The starting design is a 76-residue minibinder whose two helices, joined by a loop, lie against dihydrofolate reductase from Candidatus Lloydbacteria. All structures and outcomes described here are predictions, with no affinity measurements behind them.

Target sequence: MYISIIAAMDQRGLIGNDGKIPWMGKLPADMARFRKATMGHPIIMGRKTYESIGKPLEGRTNIVLSASGNLKRGGIIPARNKDEALLYALSSPGAENIFVIGGANVYAQFLGDAATLLFTVVEGEFKGDTHFPAFEKGDWELTYNRRYEADEKNAFPYEFQLFDRR

Starting binder sequence: MKEERKKRRKEHFKELKEKLKKHLKDEEKFVDKYFGKIDDPKARKEMSKELSDLFKKGHEIRKEARKKMKEEEDEQ

A model of the two together, with the target as the first chain:
């Protein structure tokens, strides 16, 4: 198996503002790509990310990091730490690819073990307080990228980028 | 030359499949060993070490597969 990090950010690495995604609802093509990439696979997220989504994502094993382990909502698996989350992910359907979907602290915890980065880089000026963690870009090879213009449904230009660890 | 390339491709693919099968068995053994034991401090410490090794091996297998696919593309 391997770990994939999937994240959307602006050109400065911004991923959030006060617990919210600055372009929420304005890039349905990116949401569709996210759904297609993660469908049938375990997803690991932080508590704040789960609360922002508001419900378990269908068709995927939802693993939510919470140090207390006191998330007793149906449709999710609480994990107290990274190793528990990975044990639960390995026990789940589609474990050949485990997706880490945020937020910033969770990205930082898994980045050292990730084999793949799936980035959407949104073009625009956004206000925010949370950035994708710093990492050594020289350790990564860009193996695919494609830029898309804004259109009737997608309010901003964006670029999908796929990185493989060197 | 064409049939020799096909035979080499089949053998490399077979070798990678066997490495992946062994790795998947190691993953299953890992789950069997630690599932239900995560409240034991000694087991958690052992699990952390094995998990790191397990992901490193999985990454190496995937990296090898990508390199061989790229080499075959460059040879065309």
């Amino acid at each position: 198996m391997y770990i994939s990090i999937i994240a959307a950010m602006d050109q400065r690495g911004l991923i959030g503002n006060d617990g919210k995604i600055p372009w929420m609802g304005k890039l349905p093509a990116d949401m569709a790509r996210f759904r297609k990439a993660t469908m049938g696979h375990p997803i690991i997220m932080g508590r704040k990310t789960y609360e922002s989504i508001g419900k378990p994502l269908e068709g995927r094993t939802n693993i939510v990091l919470s140090a207390s382990g006191n998330l007793k909502r149906g449709g999710i698996i609480p994990a107290r730490n990274k190793d528990e989350a990975l044990l639960y992910a390995l026990s789940s359907p589609g474990a050949e690819n485990i997706f880490v979907i945020g937020g910033a602290n969770v990205y930082a915890q898994f980045l050292g073990d990730a084999a793949t980065l799936l980035f959407t880089v949104v073009e625009g000026e956004f206000k925010g307080d949370t950035h994708f963690p710093a990492f050594e870009k020289g350790d990564w090879e860009l193996t695919y990228n494609r830029r898309y213009e804004a259109d009737e449904k997608n309010a901003f230009p964006y670029e999908f980028q796929l990185f493989d660890r060197r | 030359m064409k049939e020799e390339r096909k035979k080499r491709r089949k053998e490399h693919f077979k070798e990678l499949k066997e490495k992946l099968k062994k790795h998947l068995k190691d993953e299953e053994k890992f789950v069997d060993k630690y599932f239900g034991k995560i409240d034991d401090p000694k087991a958690r410490k052992e699990m952390s070490k094995e998990l790191s090794d397990l992901f490193k091996k999985g990454h190496e297998i995937r990296k090898e597969a990508r390199k061989k696919m790229k080499e075959e593309e460059d040879e065309q």

The binder's first helix and loop cover the target's Leu87, Tyr88 and Leu90. Its second helix runs from target Asp83 and Leu86, past the target's N-terminus, to Asp164, Arg165 and Arg166 at the C-terminus. Each variant is made from the best design so far and compared with it.

The first variant is L51Y+G58N+K63E. Binder Leu51 rests against target Asp83 and Leu86, Gly58 grazes target Met1, and Lys63 lies along target Arg166. The modelled interface deteriorates sharply, and the starting design stays. The variant cannot be placed reliably on the target, so no contacts explain the result, although crowding by the larger side chains is plausible.

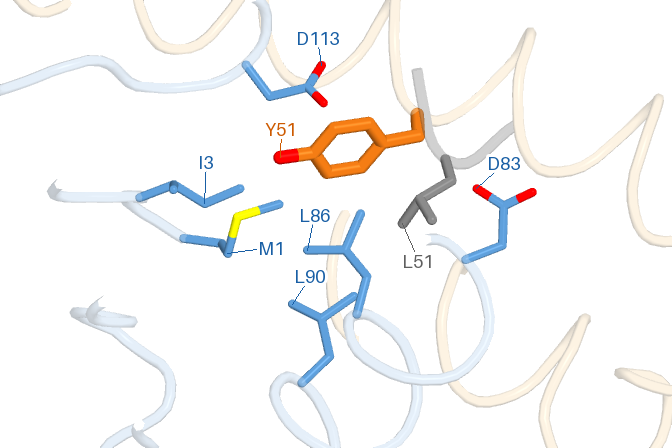
L51Y near target Asp83, Leu86 and Leu90, with the old side chain gray, the new one orange and target residues blue. Throughout, dashed lines are the polar contacts of just the one model drawn; the text goes by what most predictions agree on, which may be fewer bonds.

In L20R+I38K, binder Leu20 has no lasting contact with the target, while Ile38, in the loop, touches target Glu84. The modelled interface improves, and both substitutions are carried forward. Arg20 remains out of contact, but Lys38 lies against target Tyr88 as well as Glu84. A longer, positive side chain may suit this acidic spot, though its effect is not isolated.

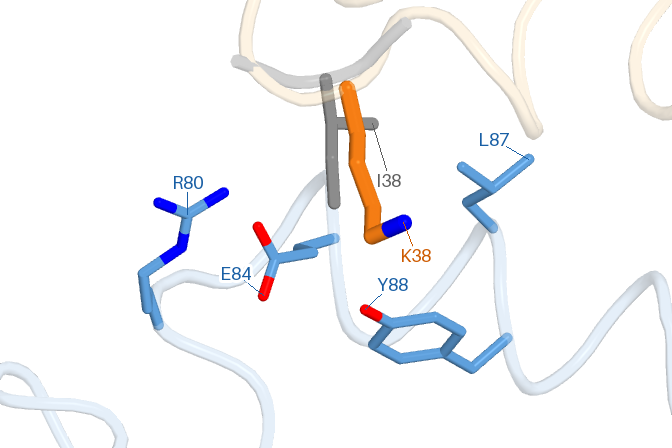
I38K with target Arg80, Glu84, Leu87 and Tyr88.

D39L+F55I replaces binder Asp39, which pairs with target Arg80 but sits near the like-charged Glu84, and binder Phe55, which contacts target Met1, Ile3, Leu86 and Ile98. The modelled interface improves greatly, making this the best design so far. Leu39 has no steady partner, and Ile55 meets target Met1 and Asp113. Binder Tyr34 gains target Leu87 and binder Lys70 forms a salt bridge with target Glu141, while Lys38 leaves target Tyr88. Relief of charge repulsion, a better seating of the helices around the smaller isoleucine, or both could be responsible.

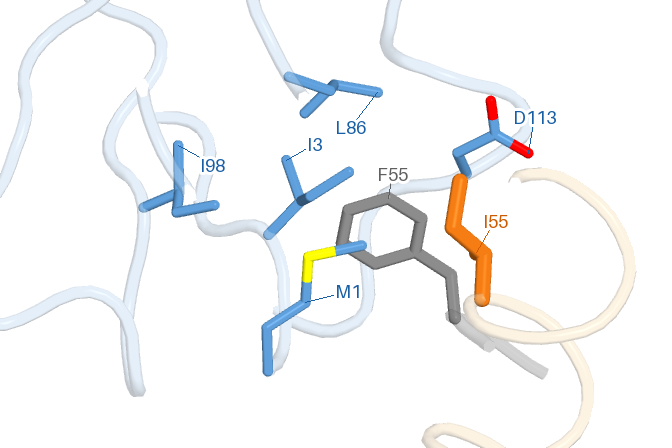
F55I among target Met1, Ile3, Leu86, Ile98 and Asp113.

Next comes E27Q+L51R+R62Y. Binder Glu27 hydrogen-bonds to the backbone of target Met1 and touches Leu90, binder Leu51 covers target Asp83 and Leu86, and binder Arg62 contacts target Tyr2 and pairs with Asp164. A large deterioration of the modelled interface follows. Gln27 preserves the old contacts, Arg51 pairs with target Asp83, and Tyr62 trades the salt bridge for a hydrogen bond. Binder Ser48 loses its bond to Asp83, and binder Tyr34 and Phe35 lose contacts along the same target helix, suggesting that a long, charged residue at position 51 disturbs the fit.

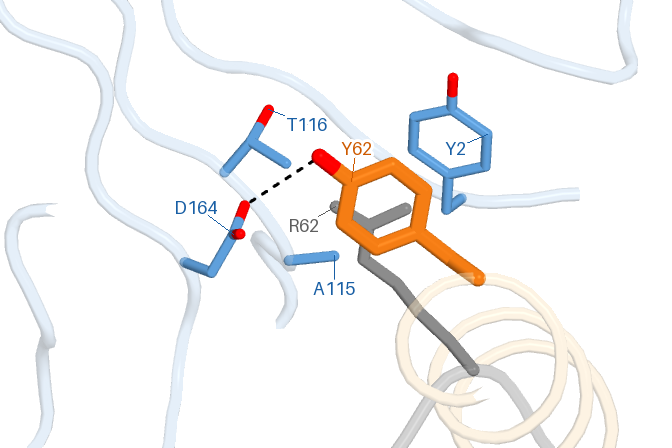
R62Y with target Tyr2, Ala115, Thr116 and Asp164.

E27R+K70L alters the binder's hydrogen bond partner for target Met1 and its lysine partner for target Glu141. The modelled interface is essentially unchanged, and the variant is not kept. Arg27 lies against target Leu90 and Ala95, Leu70 makes no stable contact, and binder His23 now bonds to the Met1 backbone. That replacement may cushion the change, and the Lys70 salt bridge appears dispensable.

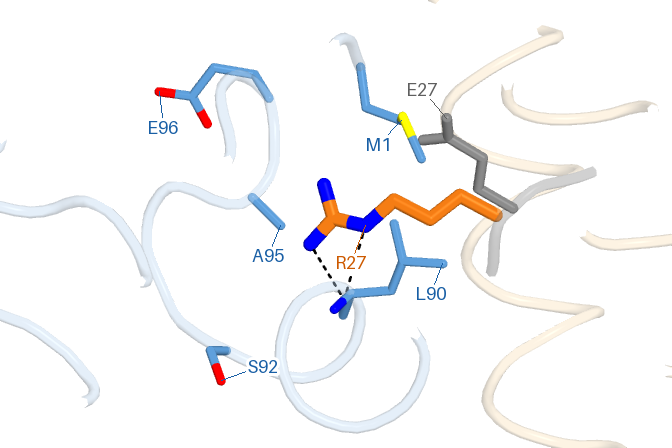
E27R near target Met1, Leu90 and Ala95.

R66V+K70R acts on binder Arg66, which forms salt bridges with target Glu141 and Asp164, and Lys70, which shares Glu141. Here too the modelled interface holds level. Val66 falls out of contact, but Arg70, a helical turn away, reaches target Asp164 and probably compensates for the missing arginine.

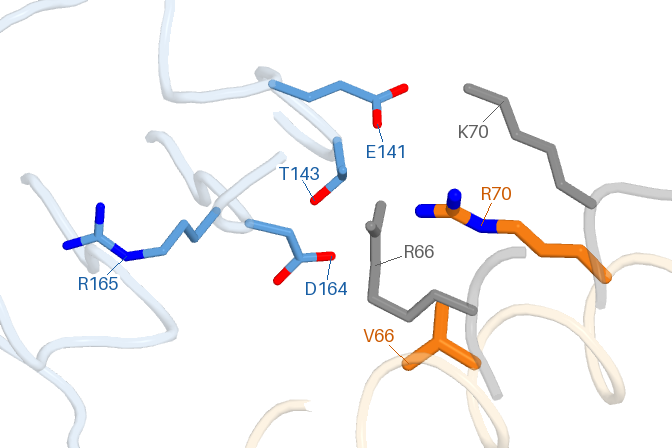
R66V+K70R with target Glu141, Thr143, Asp164 and Arg165.

In M47T+K63I, the outgoing binder residues are Met47, against target Asp83, and Lys63, against target Arg166. The modelled interface deteriorates severely. Ile63 still touches Arg166, whereas Thr47 loses the target and binder Phe35 comes away from target Leu87 and Tyr88. A short, branched threonine may fail to support the packing near the loop, but Ile63 could also contribute.

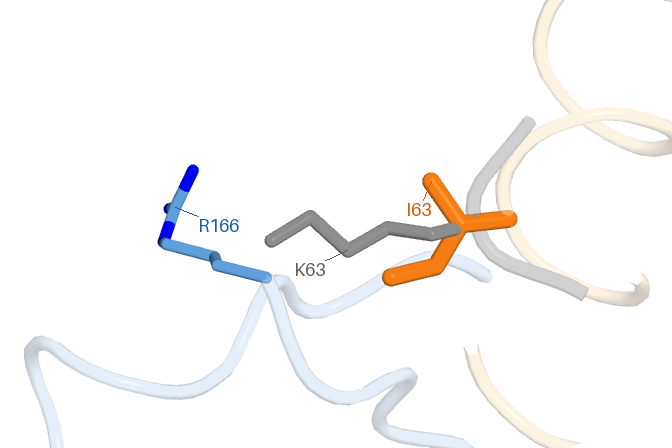
K63I beside target Arg166.

S48N+H59E changes binder Ser48, hydrogen-bonded to target Asp83, and binder His59, which only brushes target Ala115 and Arg165. The result is a marked deterioration of the modelled interface. Asn48 keeps the bond and presses against Asp83, which binder Met47 no longer touches, and Glu59 stays peripheral. These small shifts explain little, though an acid near the target's terminal arginines and Asp113 alters the local charge balance.

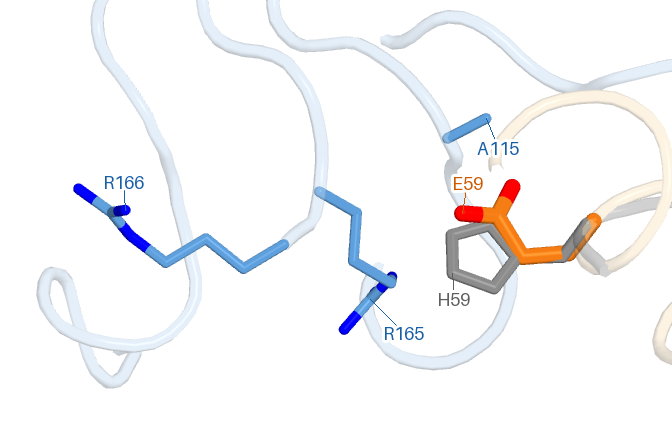
H59E near target Ala115, Arg165 and Arg166.

F30Y+R66Y puts tyrosines in place of binder Phe30, which sits on target Leu87 and Leu90, and Arg66, the partner of target Glu141 and Asp164. The modelled interface deteriorates. Tyr30 retains both leucines, but Tyr66 merely skims target Glu141 and Thr143, and binder Lys70 loses its salt bridge too. The uncompensated loss of charge pairing is the likelier cause.

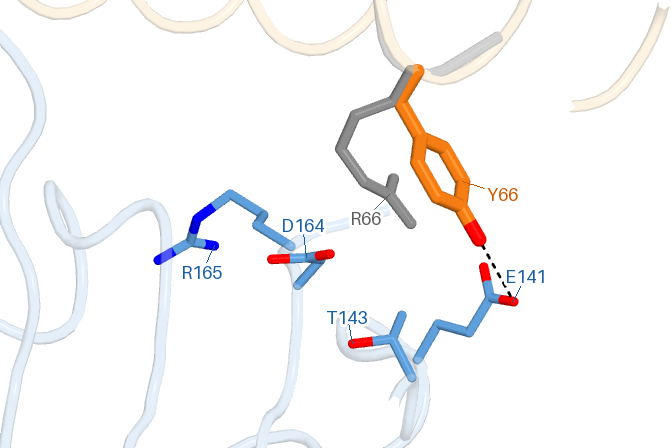
R66Y with target Glu141, Thr143 and Asp164.

E27P+F35M+H59Q involves binder Glu27, on target Met1 and Leu90; binder Phe35, on target Leu87, Tyr88 and Ser91; and binder His59, loosely beside target Ala115 and Arg165. The modelled interface deteriorates greatly. Pro27 keeps only Leu90, Met35 keeps Leu87 and Tyr88, and Gln59 bonds to the backbone of target Asp113. Binder Met47 and Lys70 lose their partners. Proline cannot make the glutamate's hydrogen bond and may distort the first helix.

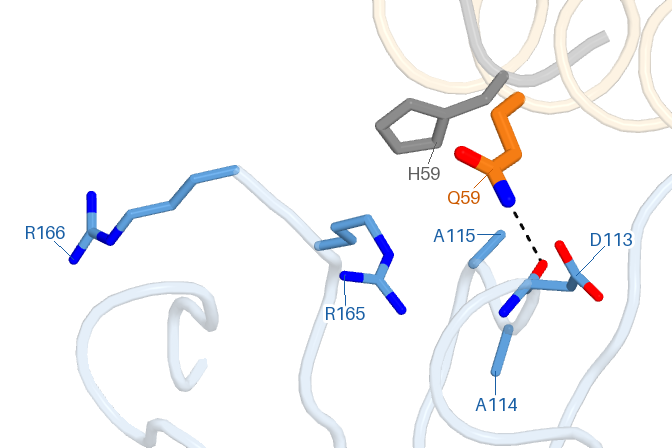
H59Q with target Asp113, Ala115 and Arg165.

F35V+R62M shortens binder Phe35, over target Leu87, Tyr88 and Ser91, and neutralizes binder Arg62, which contacts target Tyr2 and Asp164. The modelled interface neither improves nor deteriorates appreciably. Val35 makes only glancing contacts, Met62 stays on Tyr2 without a salt bridge, and binder Arg66 gains a hydrogen bond to target Thr116. Neither the ring at 35 nor the charge at 62 seems essential.

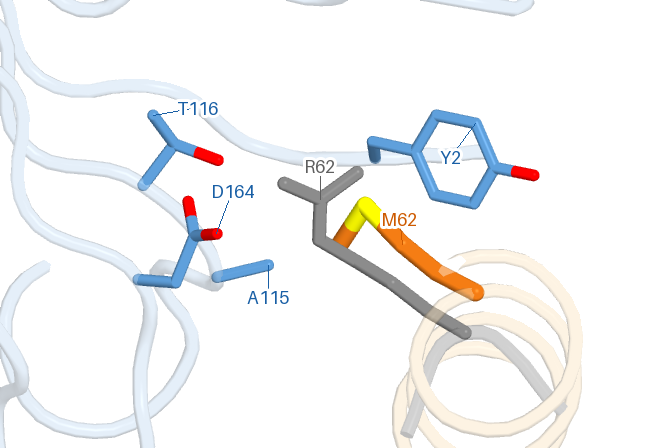
R62M with target Tyr2, Thr116 and Asp164.

In M47Y+L51K+H59Y, binder Met47 and Leu51 start on target Asp83, Leu51 also on target Leu86, and His59 at the edge of target Ala115 and Arg165. The modelled interface deteriorates steeply. Tyr47 hydrogen-bonds to Asp83 and Tyr59 to the Arg165 backbone, but Lys51 abandons the leucine's site to pair with target Asp113, close to the target's positive Lys82. Binder Ser48 loses its hydrogen bond and Arg62 its salt bridge. The new polar contacts apparently cannot repay these losses.

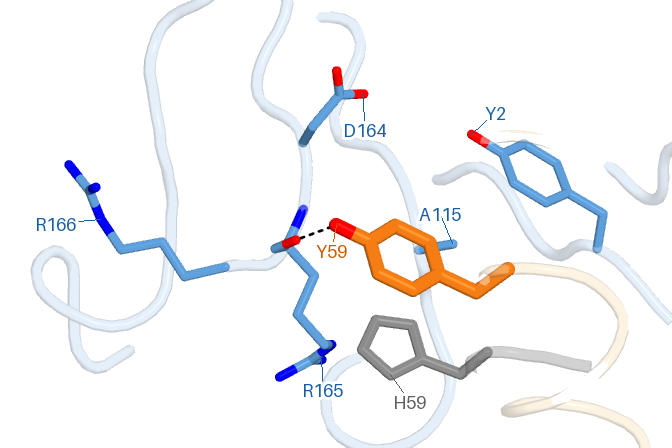
H59Y near target Ala115, Arg165 and Arg166.

I55K+G58P+R66Y replaces binder Ile55, on target Met1 and Asp113, binder Gly58, just within reach of Met1, and binder Arg66, paired with target Glu141 and Asp164. This time the modelled interface deteriorates. Lys55 pairs with Asp113 but approaches target Lys82, and Pro58 contacts target Tyr2. Tyr66 has no steady partner, and binder Lys70 again loses Glu141. The lost salt bridges may be enough to account for this, perhaps with added strain from a proline in the helix.

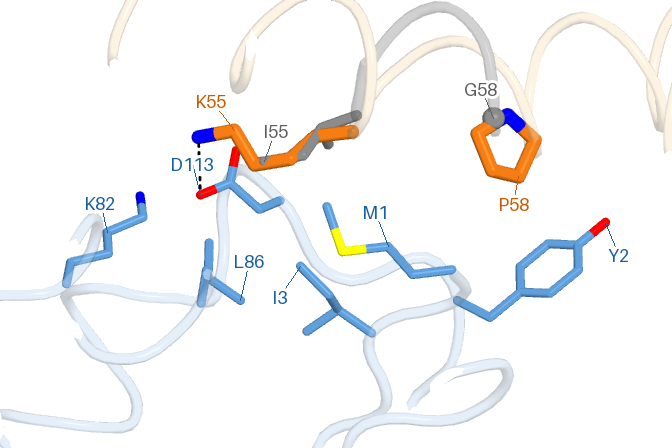
I55K+G58P among target Met1, Tyr2, Lys82 and Asp113.

H23L+F30Y changes binder His23, in faint contact with target Met1, and Phe30, on target Leu87 and Leu90. The modelled interface stays much as it is. Both new residues keep the old contacts. The added hydroxyl at position 30 thus seems tolerated, which points to R66Y as the liability in F30Y+R66Y.

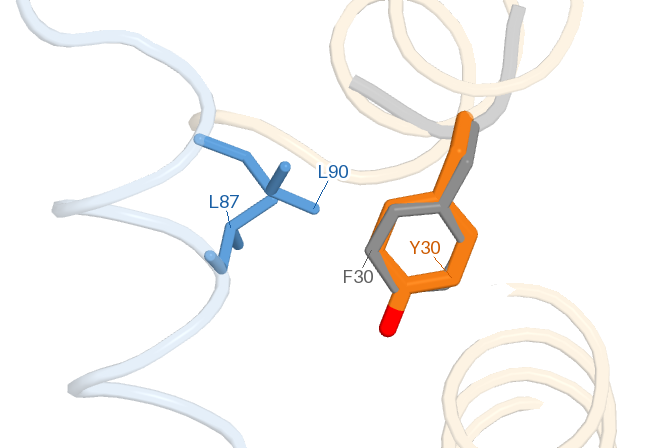
F30Y against target Leu87 and Leu90.

E27M+F30L exchanges binder Glu27, bonded to target Met1, and the Phe30 ring over target Leu87 and Leu90. There is little net change in the modelled interface. Leu30 scarcely reaches the leucines, but Met27 spreads across target Met1, Leu90 and Ala95, and binder His23 takes over the backbone hydrogen bond. Gains around the target's N-terminus may offset the smaller side chain.

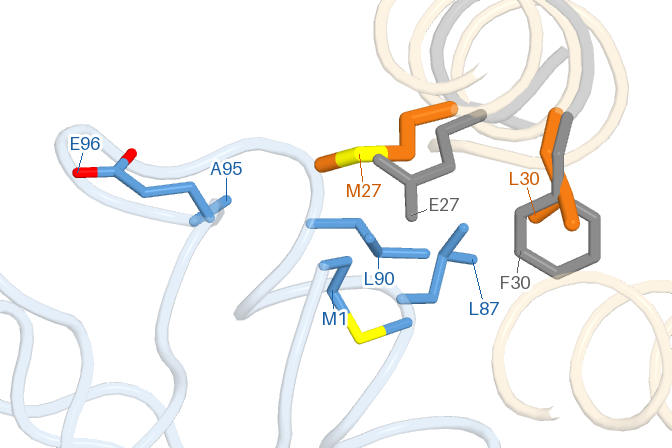
E27M+F30L with target Met1, Leu87, Leu90 and Ala95.

E27L+K45E again replaces binder Glu27, on target Met1 and Leu90, along with binder Lys45, which has no regular partner. The modelled interface remains comparable. Leu27 touches both target residues without the hydrogen bond, suggesting that nonpolar contact suffices here, and Glu45 stays clear of the target.

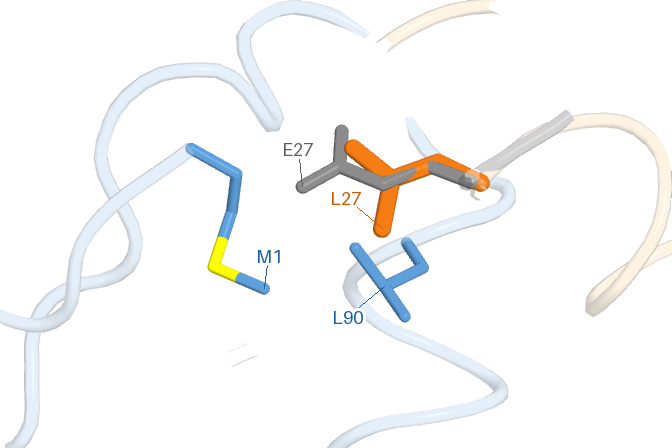
E27L beside target Met1 and Leu90.

R62E+K63D reverses the charges of binder Arg62, on target Tyr2 and Asp164, and binder Lys63, on target Arg166. The modelled interface deteriorates heavily. Glu62 keeps Tyr2 but cannot pair with Asp164, Asp63 loses contact, and binder Lys70 parts from target Glu141. Since neutral methionine is tolerated at 62, repulsion from the target's acidic patch, the loss of Lys63, or both are better explanations than the missing Arg62 salt bridge.

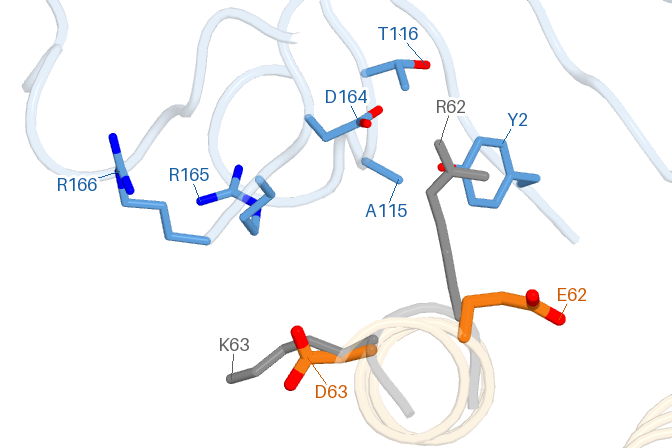
R62E+K63D with target Tyr2, Asp164 and Arg166.

E28K+F35M+H59Q changes binder Glu28, which makes no consistent contact; binder Phe35, on target Leu87, Tyr88 and Ser91; and binder His59, lightly touching target Ala115 and Arg165. The modelled interface improves, and all three substitutions are kept. Lys28 stays out of contact, Met35 covers Leu87 and Tyr88, Gln59 bonds to the backbone of target Asp113, and binder Met47 gains Leu87. The new bond and packing plausibly help, though no substitution is isolated. Because F35M+H59Q also accompanies E27P, proline becomes the main suspect in that earlier deterioration.

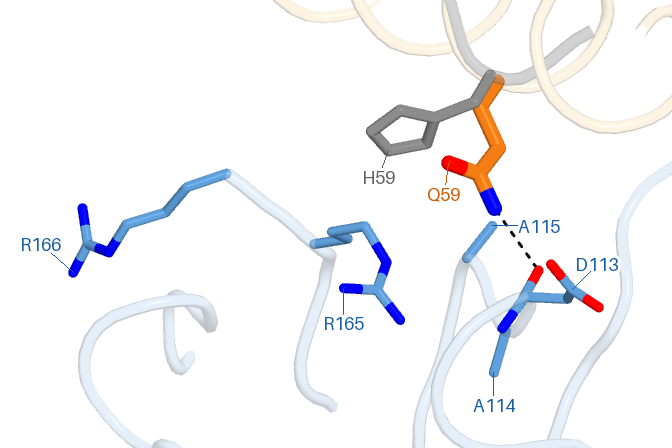
H59Q with target Asp113, Ala114, Ala115 and Arg165.

This variant is the best overall. It carries L20R+E28K+F35M+I38K+D39L+F55I+H59Q, and its modelled interface is confidently placed and greatly improved over the start.

Final binder sequence: MKEERKKRRKEHFKELKEKRKKHLKDEKKFVDKYMGKKLDPKARKEMSKELSDLIKKGQEIRKEARKKMKEEEDEQ

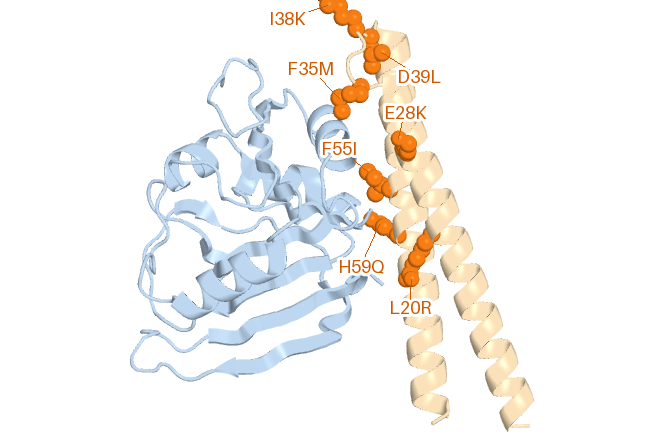
The final complex, with the target pale blue, the binder pale orange and side chains that differ from the start as orange spheres.

The predictions favor a binder that covers the target's Leu87, Tyr88 and Leu90 with largely nonpolar side chains, here binder Phe30, Val31, Tyr34 and Met35, with some freedom of size at 30 and 35. Around target Asp83 and Leu86 they favor keeping binder Met47, Ser48 and Leu51, since every variant altering one of these deteriorates greatly, albeit always alongside other substitutions. Near target Met1 and Asp113, the preferred combination has isoleucine at binder position 55 and a hydrogen-bonding glutamine at 59, while position 27 accepts charged or nonpolar side chains. In the loop, it has lysine at 38 and no acid at 39, near target Glu84.

Toward the target's C-terminus, the predictions favor a positive binder face: a long side chain at 62 over target Tyr2, lysine at 63 along target Arg166, and an arginine at 66, or alternatively 70, that reaches target Asp164. They weigh against acids at 62 and 63, tyrosine at 66, bulky or charged replacements for binder Leu51, and proline within either helix.